# Antibody Fv variants against the RQC P-site tRNA stabilizing factor

The surface this antibody Fv covers on the RQC P-site tRNA stabilizing factor from Oscillospiraceae spans strands rich in hydrophobic side chains, a positively charged loop and neighbouring helical segments.

Target sequence: MRLDKYLKVSRIIKRRTVANEVCDAGKAVVNGKVARASYDVKVGDVVELNFESRSVKFRVDKVVETIRKEDVSSMYTPL

Starting Fv: VH: QVQLVQSGAEVKKPGASVKVSCKAFGYNFTTPVIHWVRQAPGQGLEWVGWIMPFFGATNYAQKFQGRVTMTRDTSISTAYMELSRLRSDDTAVYYCARFDGWLQALTIWGQGTMVTVSS VL: DIQMTQSPSSVSASVGDRVTIACRASESMYITVNWYQQRPGKAPQLLIYANDNLHSGVPSRFSGSGSGTDFTLTINSLQPEDFATYYCQQYFLFSSTFGGGTKLEIK

Structure prediction before any mutation:
Amino acid sequence: MRLDKYLKVSRIIKRRTVANEVCDAGKAVVNGKVARASYDVKVGDVVELNFESRSVKFRVDKVVETIRKEDVSSMYTPL
Amino acid sequence: QVQLVQSGAEVKKPGASVKVSCKAFGYNFTTPVIHWVRQAPGQGLEWVGWIMPFFGATNYAQKFQGRVTMTRDTSISTAYMELSRLRSDDTAVYYCARFDGWLQALTIWGQGTMVTVSS
Amino acid sequence: DIQMTQSPSSVSASVGDRVTIACRASESMYITVNWYQQRPGKAPQLLIYANDNLHSGVPSRFSGSGSGTDFTLTINSLQPEDFATYYCQQYFLFSSTFGGGTKLEIK
């Protein structure tokens, strides 16, 4: 699954176009390497999103095309 | 049916610590994140932080770094917030609230716990 | 941390009036804003999530709008039960900040 789609499906970034922009602006780092929106996300990946005032880090726990609303937080673990 | 029930009011002296509990009912406690929000008398809402119950991962507002500790006991579906080195300006109602990961909003709130810090 | 500046701090209005409450973020453009209502002595309740989406059970007289740094809550045809304090909240990437609140009073 593309990183921008993963961020949208997991609701970490609500809009797909925003997720795409964040990744292709070089703000996403996966396992220590800058990743583009097209990066193929895998379970166990450690993703860092870097912004001017903050950085956030999480582990990918589940990669699925669809998920129930109540289960969306199970897709990742904030670090 | 779904609800968060908090521990009772506390009176503390400056320099003490307080630990507020938040017991969850009617849902699977382990995956939804629990936020803590406080409100001083006559003042607005102030975000304190959150805990993810499954792993116990936390994130605290900068103002509270070093003074707040959030923990949980998944066997009794209970989240905790401990605030140390209390000051009079920590007097507030402390709320726990369940984060809805789909809405990215706080949809279920506890009733609040009044913590009074007085010398 | 992103700061949320909410205005006005209070407003007096009559039943049937339109009321607009503003919230401004210190940083742009990836944030979304939620709106909460807090009645006296009660916990807050979600009204609007993600800028403009009504939460389940919220009357259609409530609406949200905005993007970037400027966000609004509008109450059309104010009702007596709408007396409360209203808070905006930004949430982005596991972090949150509330605005200072707007107390809505009836004339």
């Amino acid at each position: 699954m593309r990183l921008d789609k993963y961020l949208k499906v997991s609701r970490i970034i609500k809009r797909r176009t925003v997720a795409n922009e964040v990744c292709d602006a070089g703000k996403a780092v996966v396992n220590g390497k800058v990743a583009r929106a097209s990066y193929d996300v895998k379970v166990g990946d450690v993703v860092e999103l870097n912004f001017e005032s903050r950085s956030v880090k999480f582990r990918v726990d589940k990669v699925v095309e669809t998920i129930r609303k109540e289960d969306v937080s199970s897709m990742y673990t904030p670090l | 049916q779904v609800q968060l029930v908090q521990s009772g009011a506390e009176v503390k002296k400056p320099g003490a610590s307080v630990k507020v509990s938040c017991k969850a009912f009617g849902y699977n406690f382990t995956t939804p994140v629990i936020h803590w929000v406080r409100q001083a008398p006559g003042q607005g809402l102030e975000w304190v932080g959150w805990i993810m119950p499954f792993f116990g991962a936390t994130n605290y507002a900068q103002k509270f770094q070093g003074r707040v500790t959030m923990t949980r006991d998944t066997s009794i579906s209970t989240a905790y917030m401990e605030l140390s080195r209390l000051r009079s300006d920590d007097t507030a109602v402390y709320y726990c609230a369940r984060f809805d990961g789909w809405l990215q909003a706080l949809t279920i709130w506890g009733q609040g716990t009044m913590v009074t810090v007085s010398s | 941390d992103i700061q949320m500046t909410q205005s006005p701090s209070s407003v007096s209005a009559s039943v049937g009036d339109r009321v607009t409450i503003a919230c401004r973020a210190s940083e742009s453009m990836y944030i979304t804003v939620n709106w909460y209502q807090q009645r006296p002595g009660k916990a807050p309740q979600l009204l609007i999530y993600a800028n403009d989406n009504l939460h389940s059970g919220v009357p259609s007289r409530f609406s949200g709008s905005g993007s970037g740094t400027d966000f609004t809550l509008t109450i059309n045809s104010l009702q007596p039960e709408d007396f409360a304090t209203y808070y905006c909240q930004q949430y982005f990437l596991f972090s949150s900040t509330f605005g200072g609140g707007t107390k809505l009073e009836i004339k």

The complexes described here are predicted structures, and every outcome comes from a computed assessment of the interface, not from measurement. HC and LC mark the binder's heavy and light chains, each numbered sequentially rather than by an antibody scheme. Each step makes a change to the incumbent, the best design so far.

In the starting model, CDR-L3 lies across target Phe51, Val56 and Phe58, with CDR-L1 reaching target Val18 and Val22. CDR-H3 meets the loop at target Arg11, and CDR-H2 covers target Thr77 and Pro78.

## 1. HC Trp102→Phe

HC Trp102→Phe, in CDR-H3, ranks worse than the starting design and is dropped. The tryptophan rests against target Arg11, Lys69 and Val72, and its backbone hydrogen-bonds to Arg11. The variant cannot be placed reliably on the target, so its contacts are unknown. The smaller ring may be unable to span the same residues.

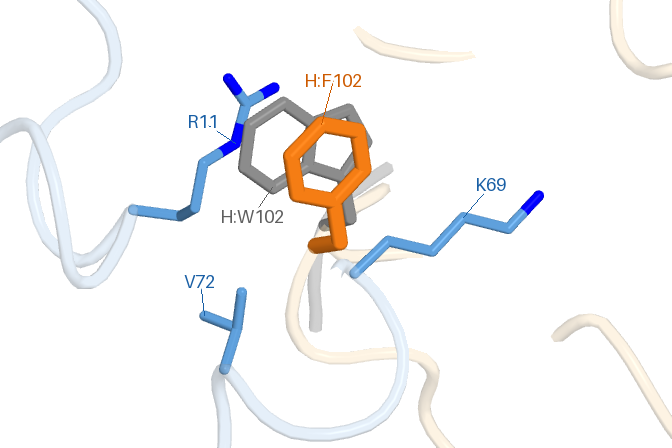
HC Trp102→Phe, with the old side chain in gray, the new one in orange and target Arg11, Lys69 and Val72 in blue. In every panel, a dashed line is a polar contact in that particular model; only those that persist from model to model count as bonds in the text.

## 2. LC Leu93→Lys

LC Leu93→Lys, in CDR-L3, is predicted to be severely damaging and is not kept. Leucine sits against target Phe51 and Val56 on the hydrophobic strands. The lysine variant yields no dependable model of the complex, but a likely problem is the cost of burying a charge among nonpolar side chains.

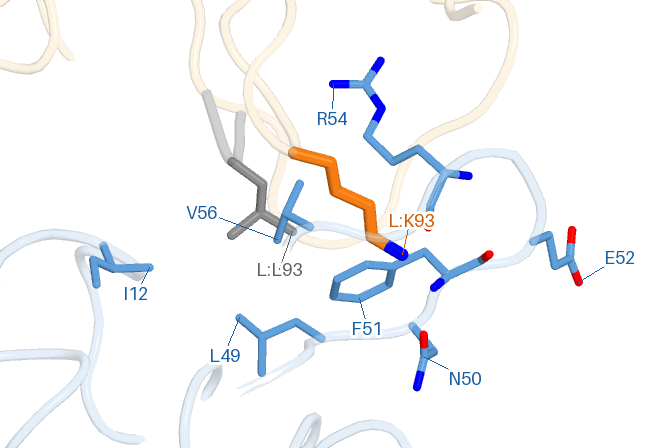
LC Leu93→Lys, overlaid on the earlier design's pose, with target Ile12, Leu49, Phe51, Arg54 and Val56 among the residues drawn.

## 3. LC Glu27→Gln

LC Glu27→Gln, in CDR-L1, ranks level with the starting design, which remains the incumbent. Both side chains hydrogen-bond to target Ser53, so that bond does not appear to need a charge. Elsewhere, HC Thr31 gains hydrogen bonds to target Asp71 and the backbone of target Glu70, without net benefit.

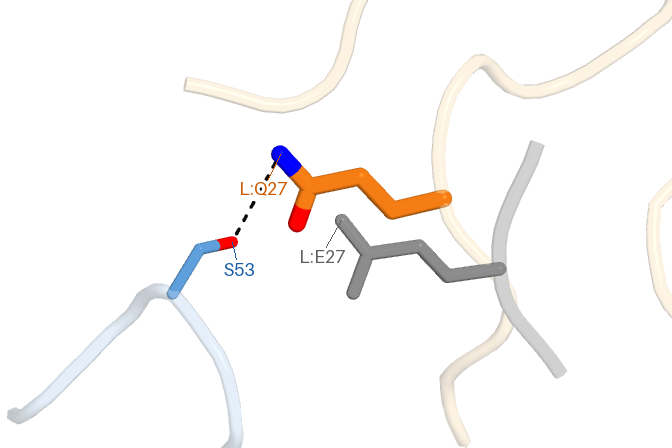
LC Glu27→Gln beside target Ser53.

## 4. HC Trp102→Gln

HC Trp102→Gln is predicted to weaken binding, so the tryptophan stays. The modelled placement is too uncertain to show what becomes of the contacts with target Arg11, Lys69 and Val72. Since both a polar amide and a smaller aromatic ring fall short, the broad face of the indole is probably what suits this site.

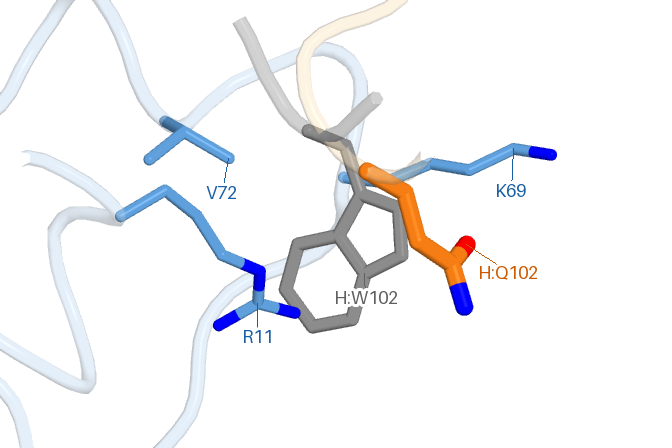
HC Trp102→Gln with target Arg11, Lys69 and Val72.

## 5. HC Gly101→Lys

HC Gly101→Lys, in CDR-H3, is predicted to be tolerated, but brings no advantage and is not kept. Glycine only grazes target Arg11, Val72 and Ser73, whereas lysine lies along target Ser73 and Tyr76 and hydrogen-bonds to their backbones. Other HC contacts appear, but LC Ala50 leaves target Lys14 and LC Phe94 leaves target Ile12. The gains and losses may cancel.

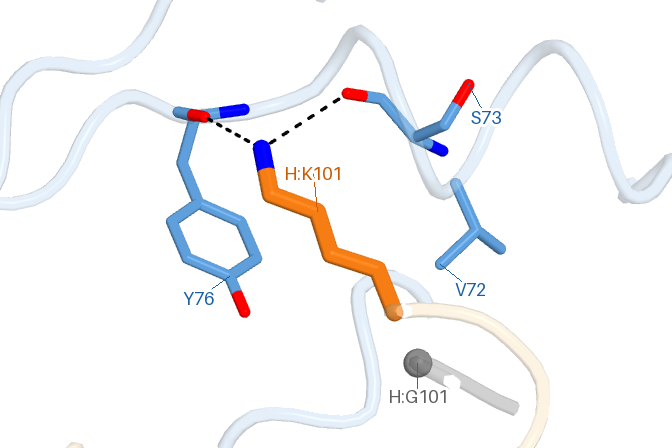
HC Gly101→Lys with target Val72, Ser73 and Tyr76.

## 6. HC Phe54→Arg

HC Phe54→Arg, in CDR-H2, scores above the starting design, and the variant becomes the incumbent. Phenylalanine has no consistent contact with the target, and arginine only brushes target Ser74, so the contacts do not explain the gain. One possibility is that a flexible, charged side chain suits this polar edge better than an unpartnered hydrophobic ring.

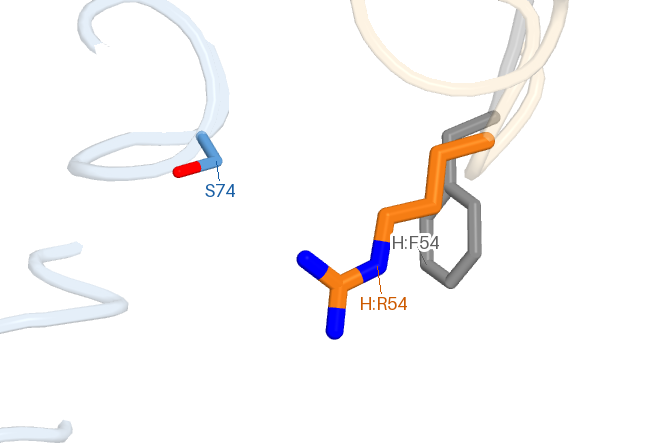
HC Phe54→Arg near target Ser74.

## 7. LC Leu93→Trp

With LC Leu93→Trp, the design ranks about the same as the incumbent, and leucine is retained. Tryptophan keeps the contact with target Val56 and trades target Phe51 for Ile12, Phe58, Tyr76 and Pro78. Meanwhile, LC Phe94 loses target Ile12, and LC Phe92 loses its backbone hydrogen bond to target Arg54. Set beside the lysine result, this suggests that hydrophobic character matters more here than exact size.

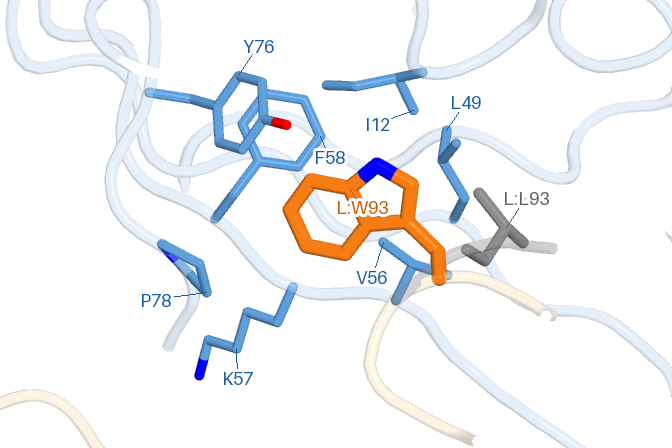
LC Leu93→Trp amid target residues including Ile12, Val56, Phe58, Tyr76 and Pro78.

## 8. LC Ser95→Tyr

LC Ser95→Tyr, in CDR-L3, is predicted to be neutral and is not carried forward. Serine scarcely reaches target Arg54, while the tyrosine ring leans on both target Arg54 and Val56. LC Ala50 loses its contact with target Lys14. There seems to be room for a large side chain here, but little reward for filling it.

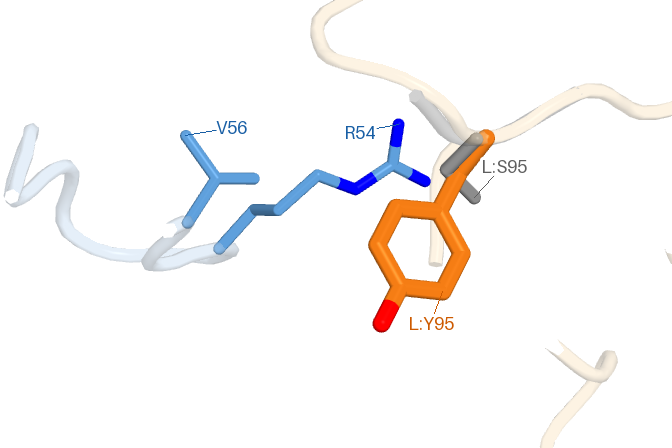
LC Ser95→Tyr with target Arg54 and Val56.

## 9. LC Ser95→Thr

LC Ser95→Thr scores on a par with the incumbent, so serine stays. Threonine turns a marginal contact with target Arg54 into a hydrogen bond. LC Ile2 also meets that arginine, while LC Ala50 parts from target Lys14. The new bond may add little because it replaces bonds to water.

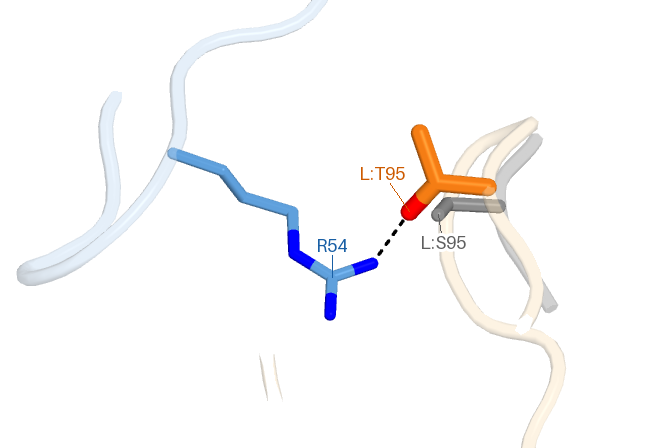
LC Ser95→Thr beside target Arg54.

## 10. LC Thr32→Glu

LC Thr32→Glu, in CDR-L1, is predicted to strengthen binding and joins HC Arg54 in the incumbent. Threonine makes only glancing contact with target Lys14, whereas glutamate forms salt bridges with both target Lys14 and Arg15. Matching the basic loop with a negative charge is the likely source of the gain. Elsewhere, LC Ile2 and LC Phe92 settle against target Arg54, and LC Ala50 loses target Lys14.

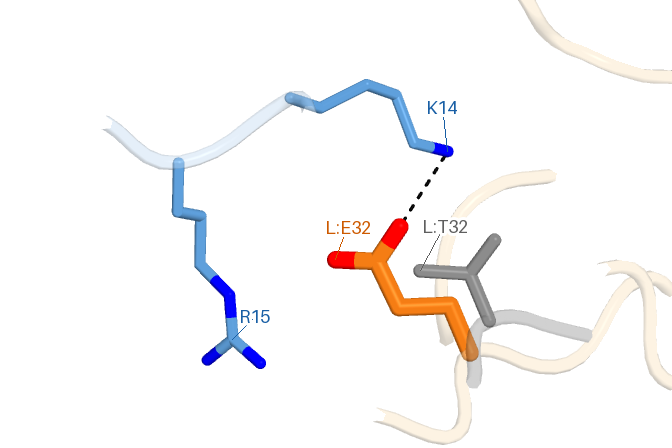
LC Thr32→Glu with target Lys14 and Arg15.

## 11. LC Glu27→Ala

LC Glu27→Ala leaves the ranking essentially unchanged and is not adopted. Alanine gives up the hydrogen bond to target Ser53 and finds no lasting contact of its own. Target Arg54 now meets LC Ser95 in place of the side chains of LC Ile2 and LC Phe92. Together with the glutamine result, this implies that both the charge and the bond are dispensable.

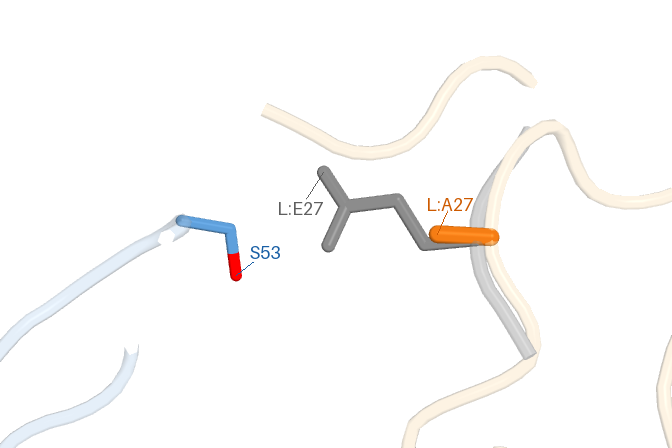
LC Glu27→Ala near target Ser53.

## 12. LC Phe92→Leu

LC Phe92→Leu, in CDR-L3, is predicted to be tolerated, with no gain to displace the incumbent. Leucine still covers target Phe51 and Arg54 but loses the backbone hydrogen bond to that arginine, which bonds to LC Gln90 instead. Among other shifts, LC Phe94 loses target Val56 and LC Glu27 comes near the like-charged target Glu52. An aromatic ring does not seem essential here.

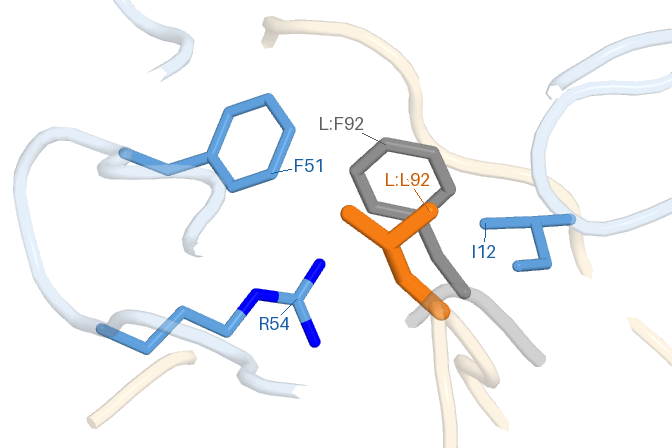
LC Phe92→Leu with target Ile12, Phe51 and Arg54.

## 13. HC Thr31→Ser

HC Thr31→Ser, in CDR-H1, ranks alongside the incumbent and is set aside. Threonine rests on target Ser73, while serine, lacking the methyl group, only skims target Ser73 and Ser74. HC Trp102 gains contact with target Val72. The methyl appears to contribute little.

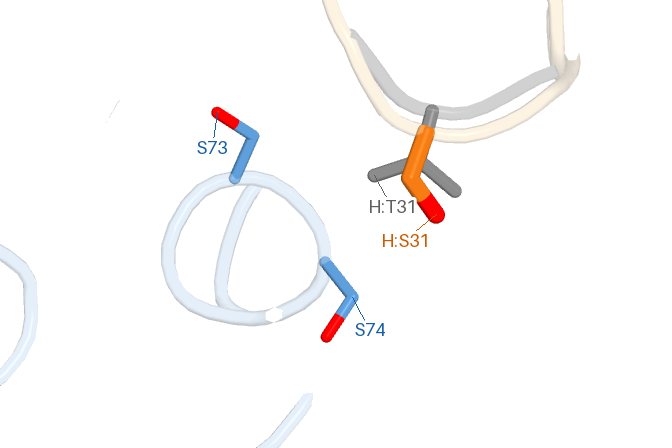
HC Thr31→Ser near target Ser73 and Ser74.

## 14. HC Phe55→Asn

HC Phe55→Asn, in CDR-H2, ranks better and is carried forward with HC Arg54 and LC Glu32. Phenylalanine lies against target Thr77, whereas asparagine hydrogen-bonds to it, and neighbouring HC Arg54 now does too. HC Met52 gains contact with target Tyr76 and HC Thr31 with target Asp71, while the LC Phe92 ring leaves target Arg54. A small amide plausibly suits the threonine hydroxyl better than a ring does, and may let the loop sit closer.

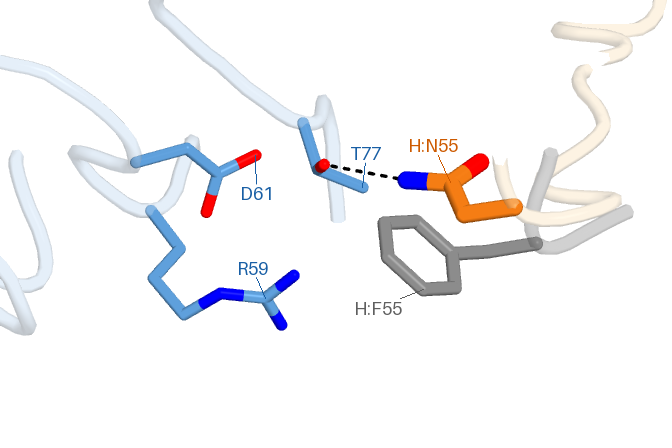
HC Phe55→Asn with target Arg59, Asp61 and Thr77.

## 15. HC Leu103→Ala

Predicted binding holds steady with HC Leu103→Ala, in CDR-H3, and the incumbent stands. Neither side chain does more than brush target Lys14, which fits the lack of effect. HC Gln104 gains a hydrogen bond to that lysine, while HC Trp102 loses target Val72 and LC Tyr30 loses target Val22.

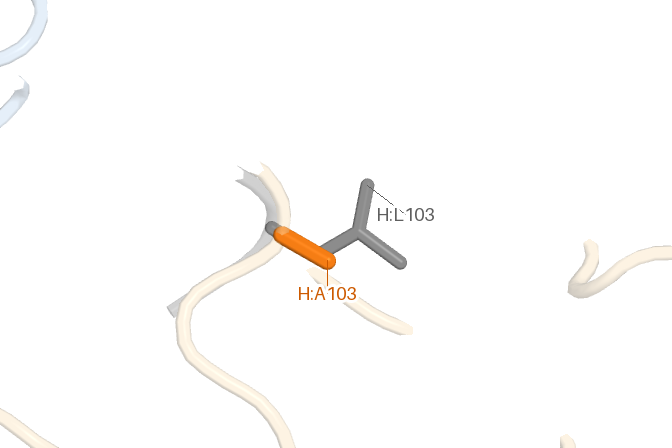
HC Leu103→Ala, with no target residue close enough to be drawn.

## 16. HC Thr31→Ser

HC Thr31→Ser, now made in the design carrying HC Asn55, scores about even with the incumbent and is not kept. Threonine sits against target Asp71 in this background, and serine hydrogen-bonds to it instead. HC Trp102 loses target Val72, and LC Leu93 loses target Arg54. Either small hydroxyl side chain seems to serve.

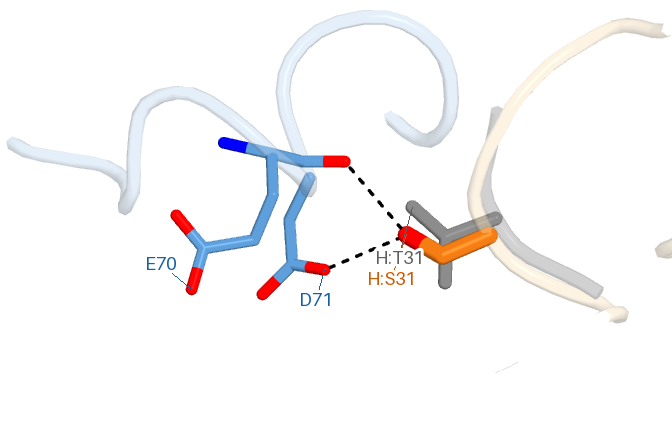
HC Thr31→Ser with target Glu70 and Asp71.

## 17. LC Phe92→Tyr

LC Phe92→Tyr ranks neither better nor worse, so phenylalanine remains. Tyrosine keeps the contact with target Phe51 and lies against target Arg54, but loses the backbone hydrogen bond to it. HC Trp102 also loses target Val72. Phenylalanine, leucine and tyrosine all cover target Phe51, which may be this position's main job.

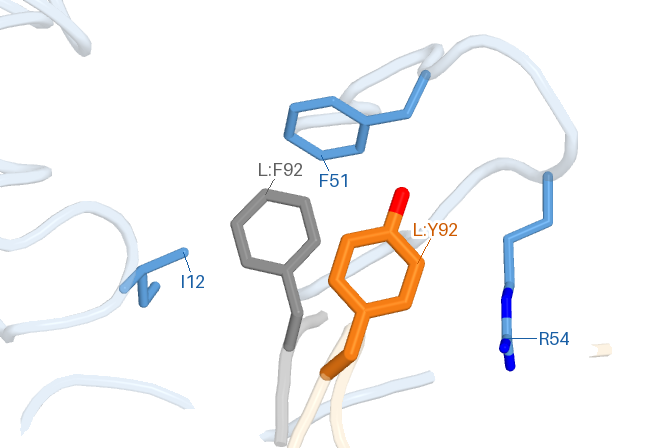
LC Phe92→Tyr with target Ile12, Phe51 and Arg54.

## 18. LC Glu32→Asp

LC Glu32→Asp is predicted to bind about as well as the incumbent, which keeps its glutamate. The shorter aspartate preserves the salt bridges with target Lys14 and Arg15 and also nestles against the lysine. With the acids level and threonine behind glutamate, charge appears to count for more than length.

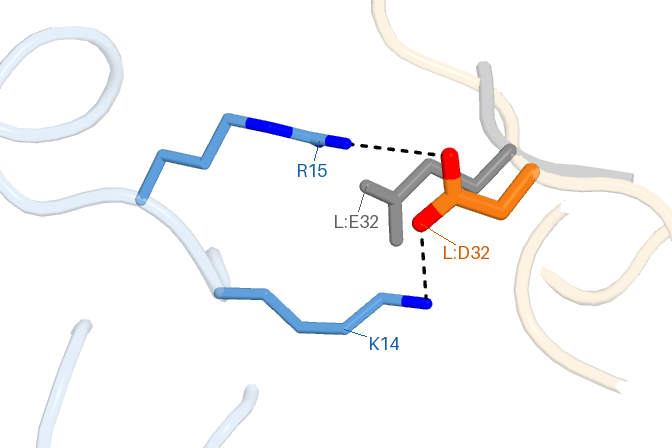
LC Glu32→Asp with target Lys14 and Arg15.

## The best-ranked design

The best design of the series carries HC Phe54→Arg + HC Phe55→Asn + LC Thr32→Glu. It ranks far better than the start, and its interface is predicted with confidence.

Final Fv: VH: QVQLVQSGAEVKKPGASVKVSCKAFGYNFTTPVIHWVRQAPGQGLEWVGWIMPRNGATNYAQKFQGRVTMTRDTSISTAYMELSRLRSDDTAVYYCARFDGWLQALTIWGQGTMVTVSS VL: DIQMTQSPSSVSASVGDRVTIACRASESMYIEVNWYQQRPGKAPQLLIYANDNLHSGVPSRFSGSGSGTDFTLTINSLQPEDFATYYCQQYFLFSSTFGGGTKLEIK

In this model, HC Arg54 is much more engaged than it is in step 6. It forms a salt bridge with target Asp61 and hydrogen-bonds to target Thr77 and to the backbones of target Ser74 and Tyr76.

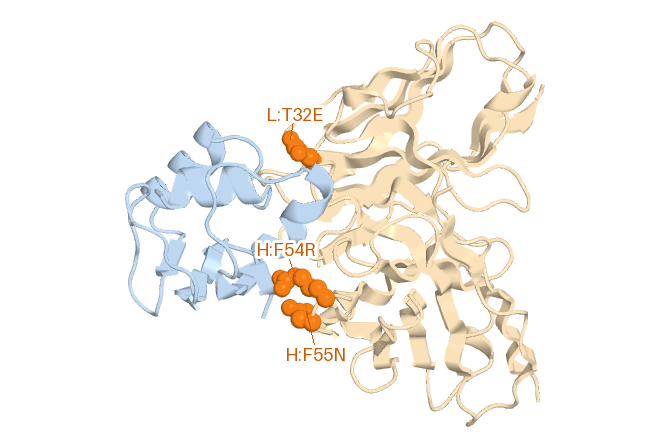
The whole final complex, with the target in pale blue, the binder in pale orange and the side chains that differ from the start as orange spheres.

## What this target wants from a binder

On the strands, the predictions favor hydrophobic cover from CDR-L3. LC position 93 accepts leucine or tryptophan, and LC position 92 accepts phenylalanine, leucine or tyrosine against target Phe51. LC Phe94, LC Tyr30 and HC Trp50 extend this cover in the models, although no change tests them.

At the basic loop, the predictions favor tryptophan at HC position 102 against target Arg11, and either acid at LC position 32 facing target Lys14 and Arg15. Around target Asp61 and Thr77, they favor a polar CDR-H2 tip, with arginine at HC position 54 and asparagine at HC position 55.

The changes tried at HC positions 31, 101 and 103 and LC positions 27 and 95 make little difference, even when they add contacts. The choices the predictions disfavor are lysine at LC position 93 above all, a smaller side chain such as phenylalanine or glutamine in place of HC Trp102, and phenylalanines at the CDR-H2 tip.